# Mutating a nanobody against a DNA-binding protein

A glutamate in a loop of the target, a DNA-binding protein, is the most distinctive residue of this binding site. The starting nanobody meets it with a salt bridge, an aromatic ring and hydrogen bonds. Around it lies a polar patch of loop and helix, rich in lysines and acidic side chains.

The target sequence: MVKDNETVIQEFNELVNMSASELEQWLKSEDSTSSGWSKDDGSGETVGHDSGRKIIEILKKNPKKDPEGYEQDDIDHMRKVVAYCKRHLAQEEKAKKDTDSKSYKSLKNWGHDALKA

The starting nanobody: EVQLVESGGGLVQPGGSLRLSCAASGFTISNSGMSWVRQAPGKGLEWIGRIYNSEYTKYNPSLKSLVTISRDNSKNTLYLQMNSLRAEDTATYYCAKPGPTTTGSSSDVGALAYWGQGTTVTVSS

This is the structural model for those sequences.
């Protein structure tokens, strides 16, 4: 069953605990680009980096987090972010709090800083 | 009642600049996303860009070098600055507001519920 938009928005806002500014700064770091899977060789961008850029746009477009202020394309990406974060938080308990781990760095690309949880 | 009134259109020479205004009433402009759309003679509607209820703006990639959207909250007024105008920029220009329910993407003109009457810009030598 696909979760309704209201539930996805609520879960996104709980899981994405980094600000647009924090995520922008993180995505400029070498640690954010040295982890994760590349999309295709042509772009050079990881799936996580692409997701992080979309999250930044979502946060900037609707900083008041008005439930009616999201576009459907944004909600579609928020659904992916929620699914990614929940899966990875359930599977890698120890590694997600180790700041040198791929798990920690990958979650930050998706807007979740495990040390702030 | 939501009302949108565009002004500032007219005749301008190629390479010229023009700033259009959209006076809003019936709502507070800073609480809503606002879009500019144009329609050239005999053509369909073309989305120009949107300013969100933040300061964030998003533009049609084919037009982003030519236009800047801004607003003045104290005047409840939306602006479209256009530069380096060409004959192909001849069109009626509309400001528009989405309805209370969000659908589609920012470029989806079908999701815009409230429209002004438009102001005509003619670019001719």

All structures and effects on binding here are computed, not measured, and reflect how a structure prediction model judges the interface. Residues are numbered sequentially along each chain, without an antibody numbering scheme.

The nanobody begins by using two of its binding loops. In CDR2, Arg50 forms the salt bridge with that target glutamate, Glu71, while Tyr52 hydrogen bonds to it and lies against it. Further along, the nanobody's Ser54, Tyr56 and Lys58 together cover target Glu57, Lys60, Lys61 and Pro63. CDR3 follows the target from Tyr70 to Asp73. Each variant is made from the best design so far, called the parent sequence, and compared with it.

1. Changing nanobody proline 98 to threonine, in CDR3, leaves the prediction about where it was. Neither residue makes a steady contact with the target. Threonine frees the backbone from proline's ring and adds a hydroxyl, but the interface appears indifferent to both changes. The parent sequence keeps its proline.

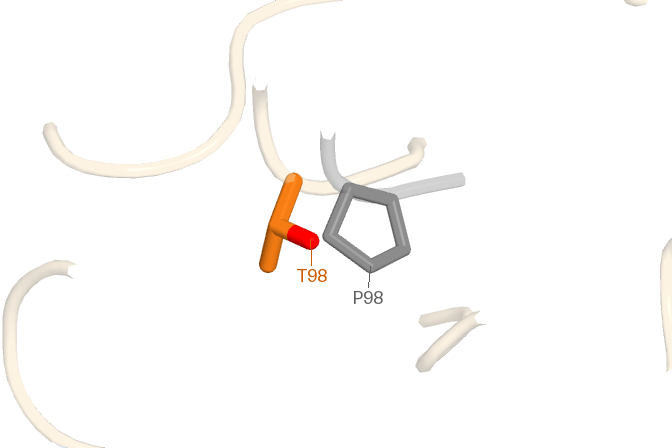
Proline 98 to threonine, with the old side chain in gray and the new one in orange; target residues, blue in the close-ups, are too distant to be drawn here. The close-ups each come from a single predicted structure, whose polar contacts are dashed; the text counts only contacts that most of the models share.

2. Mutating asparagine 53 to tyrosine and glutamate 55 to aspartate, both in CDR2, brings a large predicted loss. In the parent sequence, Asn53 only grazes target Lys61, Asn62 and Pro63, and Glu55 has no lasting contact. The variant cannot be placed on the target with confidence, so there are no new contacts to interpret. A bulky ring may be hard to fit into this version of the nanobody, but the paired change cannot show which mutation is responsible. The variant is dropped.

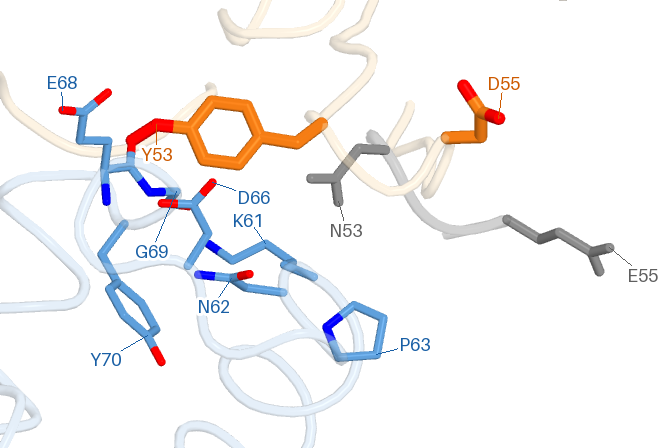
Asparagine 53 to tyrosine and glutamate 55 to aspartate, with target residues including Lys61, Asn62 and Pro63.

3. With methionine 34 to isoleucine in CDR1 and proline 98 to threonine in CDR3, the variant comes out about level. Neither position engages the target before or after. Elsewhere, nanobody Thr102 stops resting against target Tyr70, which suggests that this contact contributes little. The parent sequence stays the same.

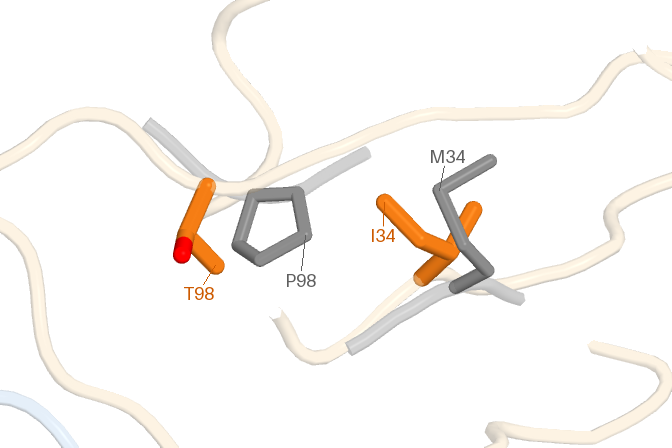
Methionine 34 to isoleucine and proline 98 to threonine, with no target residue near enough to show.

4. Lysine 58 to histidine in CDR2, together with serine 105 to histidine in CDR3, falls far behind in the prediction. Nanobody Lys58 forms a salt bridge with target Glu57, although it also sits near the like charge of target Lys61. Nanobody Ser105 lies against target Asp73. The variant has no reliable bound arrangement. Histidine is shorter than lysine and mostly neutral, so it probably gives up the salt bridge, and it may crowd the space that suits a serine. Either could account for the loss, and neither mutation is kept.

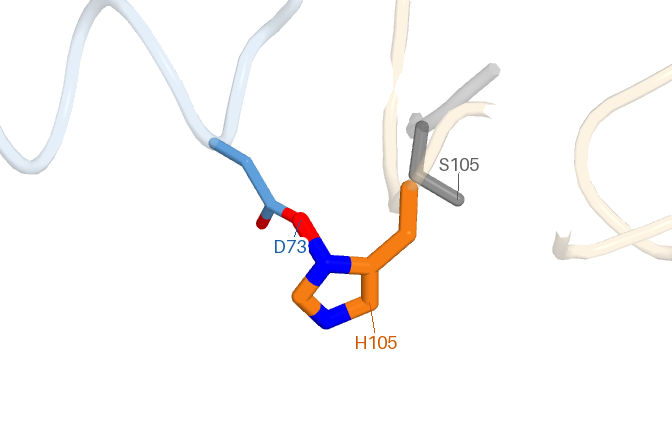
Serine 105 to histidine, beside target Asp73.

5. The prediction hardly moves for isoleucine 29 to phenylalanine in CDR1 combined with glutamate 55 to aspartate in CDR2. One mutation enlarges a hydrophobic side chain and the other shortens an acidic one, but neither position holds a contact with the target in either form. The starting design remains the parent sequence.

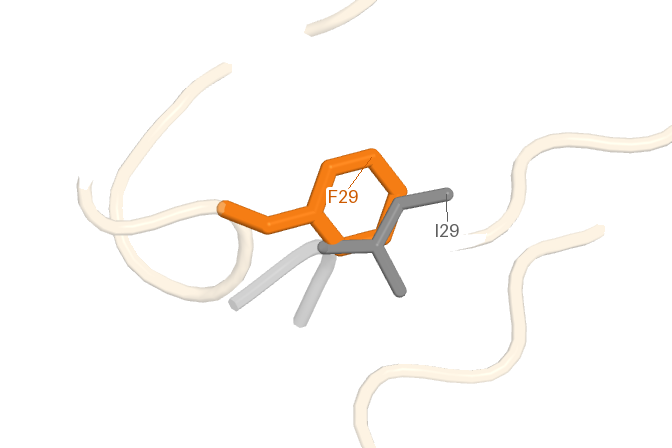
Isoleucine 29 to phenylalanine, with no target residue within drawing distance.

6. Pairing glutamate 55 to aspartate with glycine 104 to asparagine, in CDR3, gives a predicted gain. Nanobody Asp55 has no steady partner on the target. Asn104 makes the same backbone-to-backbone hydrogen bond with target Gln72 that the glycine makes, and nanobody Thr102 loses its packing against target Tyr70. These contacts do not explain the gain. Replacing a flexible glycine might steady the loop, though that mutation is not tested alone. Both mutations enter the parent sequence.

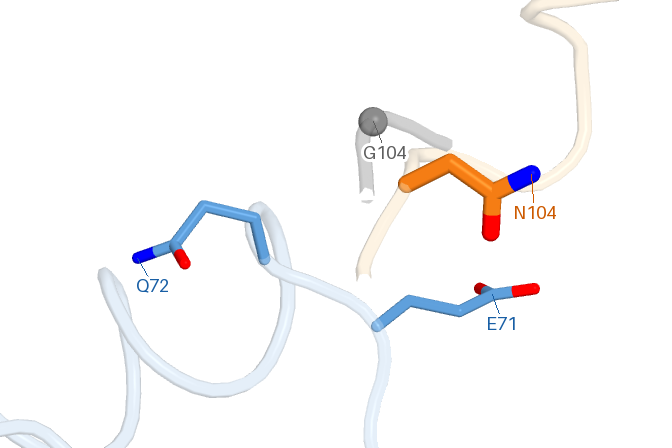
Glycine 104 to asparagine, with target Glu71 and Gln72.

7. Tyrosine 52 to arginine and serine 54 to glycine, both in CDR2, produce a large predicted loss. In the parent sequence, Tyr52 lies against target Lys61 and Glu71 and hydrogen bonds to the glutamate. Nanobody Ser54 hydrogen bonds to the backbone of target Lys60 and Lys61 and nestles against Pro63. No convincing complex emerges for the variant. Arginine could in principle pair with the glutamate, but it lacks the aromatic ring and brings positive charge toward a lysine, while glycine removes the serine's hydroxyl. Both changes may contribute, and both are discarded.

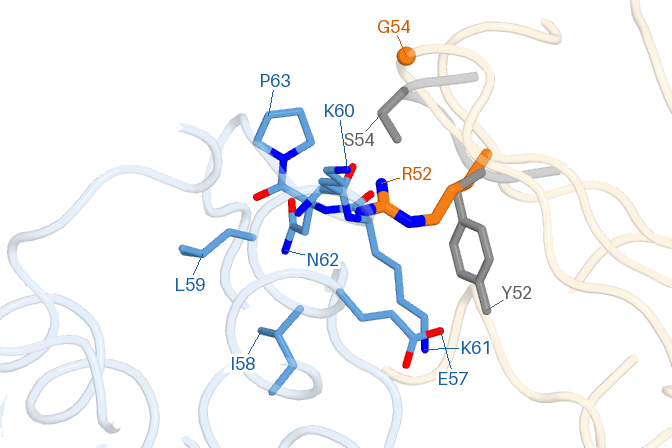
Tyrosine 52 to arginine and serine 54 to glycine, laid onto the parent's pose beside target residues Glu57 through Pro63.

8. A variant carrying glycine 33 to asparagine in CDR1 and threonine 101 to glycine in CDR3 comes out ahead in the prediction. Neither position touches the target consistently, before or after, so the contacts offer no explanation. One loop loses a glycine as another acquires one, which could alter the shapes they prefer. The two mutations are carried forward together, with no way to divide the credit.

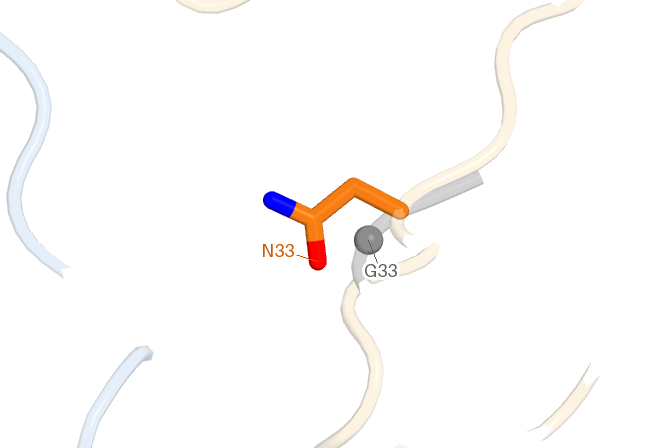
Glycine 33 to asparagine, with no target residue close enough to appear.

9. On its own, nanobody tyrosine 52 to glutamate comes out far behind in the prediction. The mutation removes the ring that rests on target Lys61 and Glu71, along with the hydroxyl that can donate a hydrogen bond, and the nanobody's placement becomes uncertain. A glutamate might attract the target's lysine, but it would also face the negative charge of Glu71. Lost packing and repulsion are both plausible causes. Tyr52 stays.

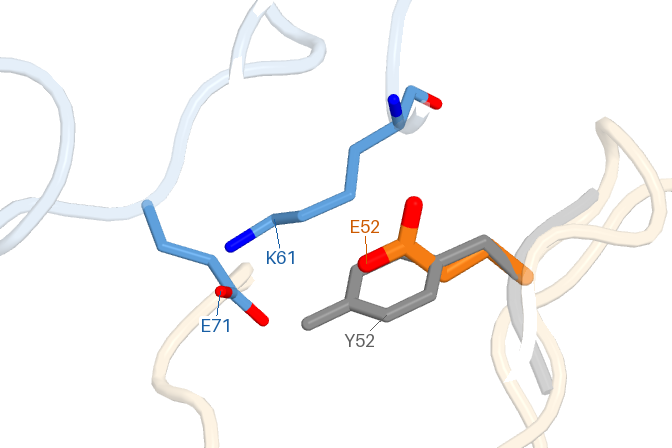
Tyrosine 52 to glutamate, overlaid on the parent's pose with target Lys61 and Glu71.

10. Arginine 50 to lysine plus tyrosine 52 to phenylalanine, in CDR2, leads to a steep predicted loss. Both original side chains hold target Glu71, and the variant finds no dependable position on the target. Lysine keeps the positive charge but lacks arginine's reach and its flat guanidinium group, which pairs well with a carboxylate. Phenylalanine keeps the ring but lacks the hydroxyl. The glutamate may need precisely placed partners, although the cost of each mutation is unknown. The parent sequence is unchanged.

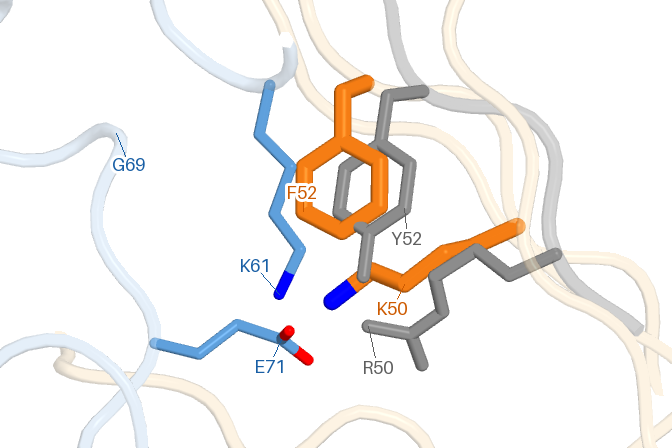
Tyrosine 52 to phenylalanine and arginine 50 to lysine, with target Lys61, Gly69 and Glu71.

11. Changing tyrosine 52 to isoleucine in CDR2 and threonine 103 to serine in CDR3 puts the variant far behind in the prediction. In the parent sequence, Thr103 shares a backbone-to-backbone hydrogen bond with target Gln72, which serine could in principle preserve. Isoleucine, however, offers target Lys61 and Glu71 neither a flat ring nor a hydroxyl. That makes position 52 the likelier cause, but with two mutations and no trustworthy structure this remains an inference. Neither is retained.

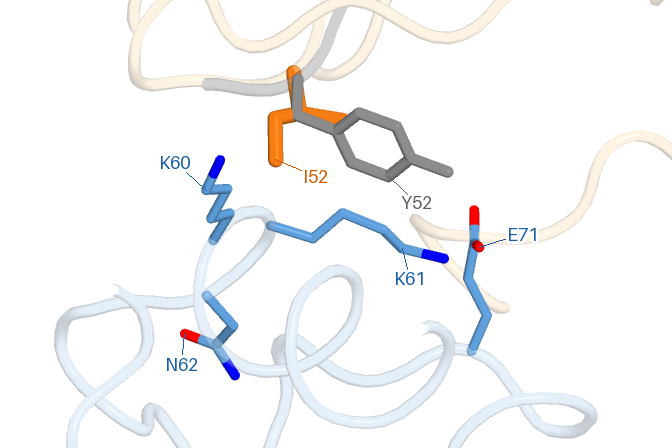
Tyrosine 52 to isoleucine, placed on the parent's pose near target Lys60, Lys61, Asn62 and Glu71.

12. The single CDR2 mutation serine 54 to tryptophan gives a large predicted loss. The serine sits against target Pro63, close enough to hydrogen bond to the backbone of Lys60 and Lys61. The largest of the side chains probably cannot fit there or reproduce that bonding, and the model cannot settle on a bound structure. The parent sequence keeps Ser54.

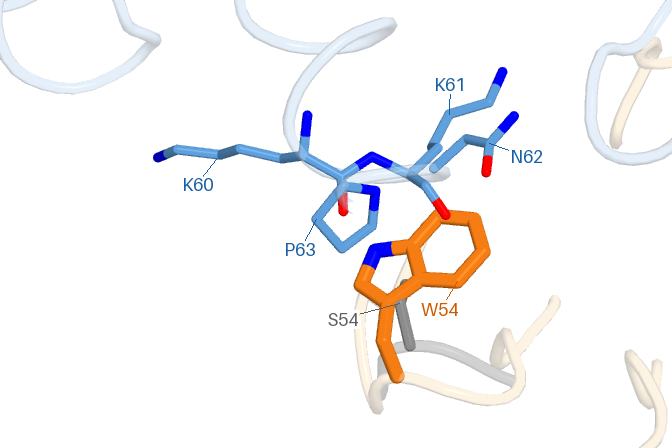
Serine 54 to tryptophan, laid onto the parent's pose with target Lys60, Lys61, Asn62 and Pro63.

13. Asparagine 53 to tyrosine, this time as the only mutation, yields a predicted gain. Nanobody Asn53 has no steady contact in the current parent sequence. Tyr53 stretches along target Asn62, Pro63 and Lys64, hydrogen bonding to Asn62 and to the backbone of Lys64. A broad ring with a polar tip seems well suited to this loop, and the mutation is kept. Variant 2 also contains Tyr53 and Asp55, yet falls far behind. The only differences are the nanobody's Asn33, Gly101 and Asn104, so one or more of these apparently lets the tyrosine be accommodated.

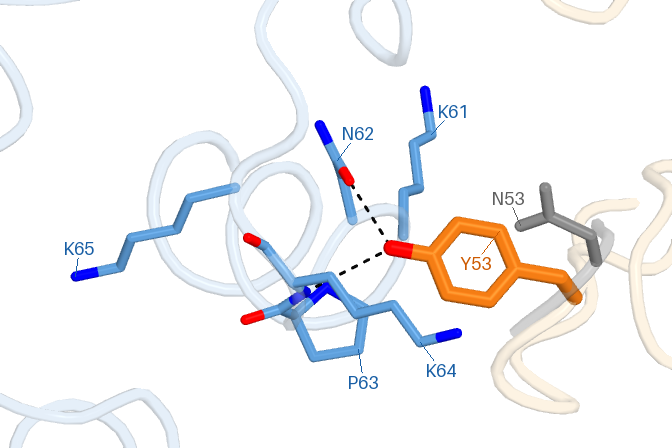
Asparagine 53 to tyrosine, alongside target Lys61, Asn62, Pro63, Lys64 and Lys65.

14. Trimming nanobody serine 54 to alanine results in a large predicted loss. Without the hydroxyl, the hydrogen bond to the backbone of target Lys60 disappears, and the alanine only brushes Pro63. The neighboring nanobody Tyr53 also loses its hydrogen bonds to target Asn62 and Lys64. Since both alanine and tryptophan fall behind here, size alone is an unlikely explanation. The serine's hydroxyl probably anchors this part of CDR2, and Ser54 stays.

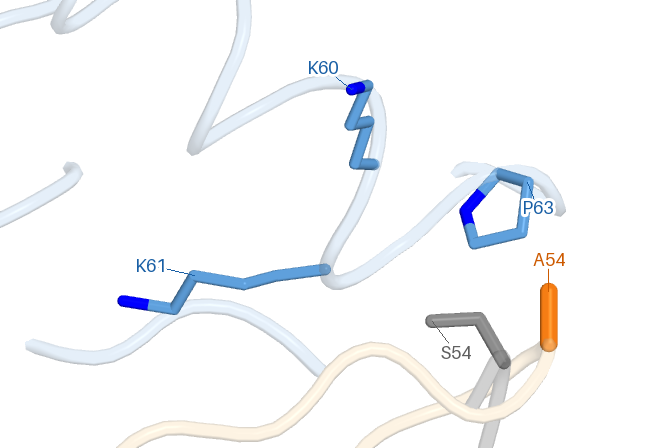
Serine 54 to alanine, with target Lys60, Lys61 and Pro63.

15. With tyrosine 56 to glutamine in CDR2 and threonine 103 to arginine in CDR3, the variant lands far behind in the prediction. Nanobody Tyr56 spreads over target Glu57, Lys60 and Lys61, while Thr103 bonds through its backbone to target Gln72. The variant's position is too uncertain to read contacts from. Glutamine may cover those long helical side chains less well than a ring does, and a bulky, charged arginine may disturb CDR3. The effects cannot be separated, and neither mutation is adopted.

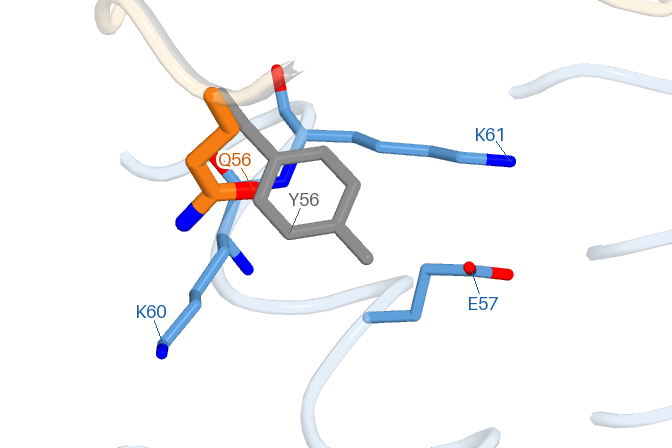
Tyrosine 56 to glutamine, overlaid on the parent's pose with target Glu57, Lys60 and Lys61.

The best design overall is variant 13: EVQLVESGGGLVQPGGSLRLSCAASGFTISNSNMSWVRQAPGKGLEWIGRIYYSDYTKYNPSLKSLVTISRDNSKNTLYLQMNSLRAEDTATYYCAKPGPGTTNSSSDVGALAYWGQGTTVTVSS

It carries glycine 33 to asparagine, asparagine 53 to tyrosine, glutamate 55 to aspartate, threonine 101 to glycine and glycine 104 to asparagine. It comes out far ahead of the starting nanobody in the prediction, and its interface is modelled with moderate confidence.

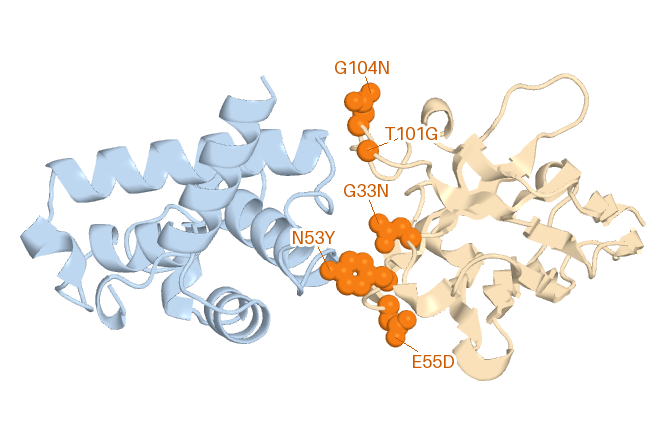
The whole final complex, with the target in pale blue, the nanobody in pale orange and the side chains that differ from the start as orange spheres.

Against this target, the predictions favor a binder whose CDR2 combines aromatic rings with well-placed polar groups. Target Glu71 is met by arginine at nanobody position 50 and tyrosine at 52. The target stretch from Lys60 to Lys64 suits a small hydroxyl-bearing serine at 54 and, given the accompanying CDR1 and CDR3 mutations, a tyrosine at 53. Tyrosine at 56 covers the target helix, and lysine at 58 pairs with its Glu57. The evidence is most direct for positions 52, 53 and 54, since 50, 56 and 58 change only alongside other mutations.

CDR3 contributes largely through backbone hydrogen bonds, from nanobody Thr103, Asn104 and Ser106 to the target stretch from Glu71 to Asp73, with nanobody Thr102 packing alongside. The predictions argue against replacing Tyr52, against enlarging Ser54 or removing its hydroxyl, and against assuming that conservative swaps are safe opposite target Glu71. More tentatively, they favor keeping the ring at 56 and the positive charge at 58, and avoiding bulky side chains at 103 and 105.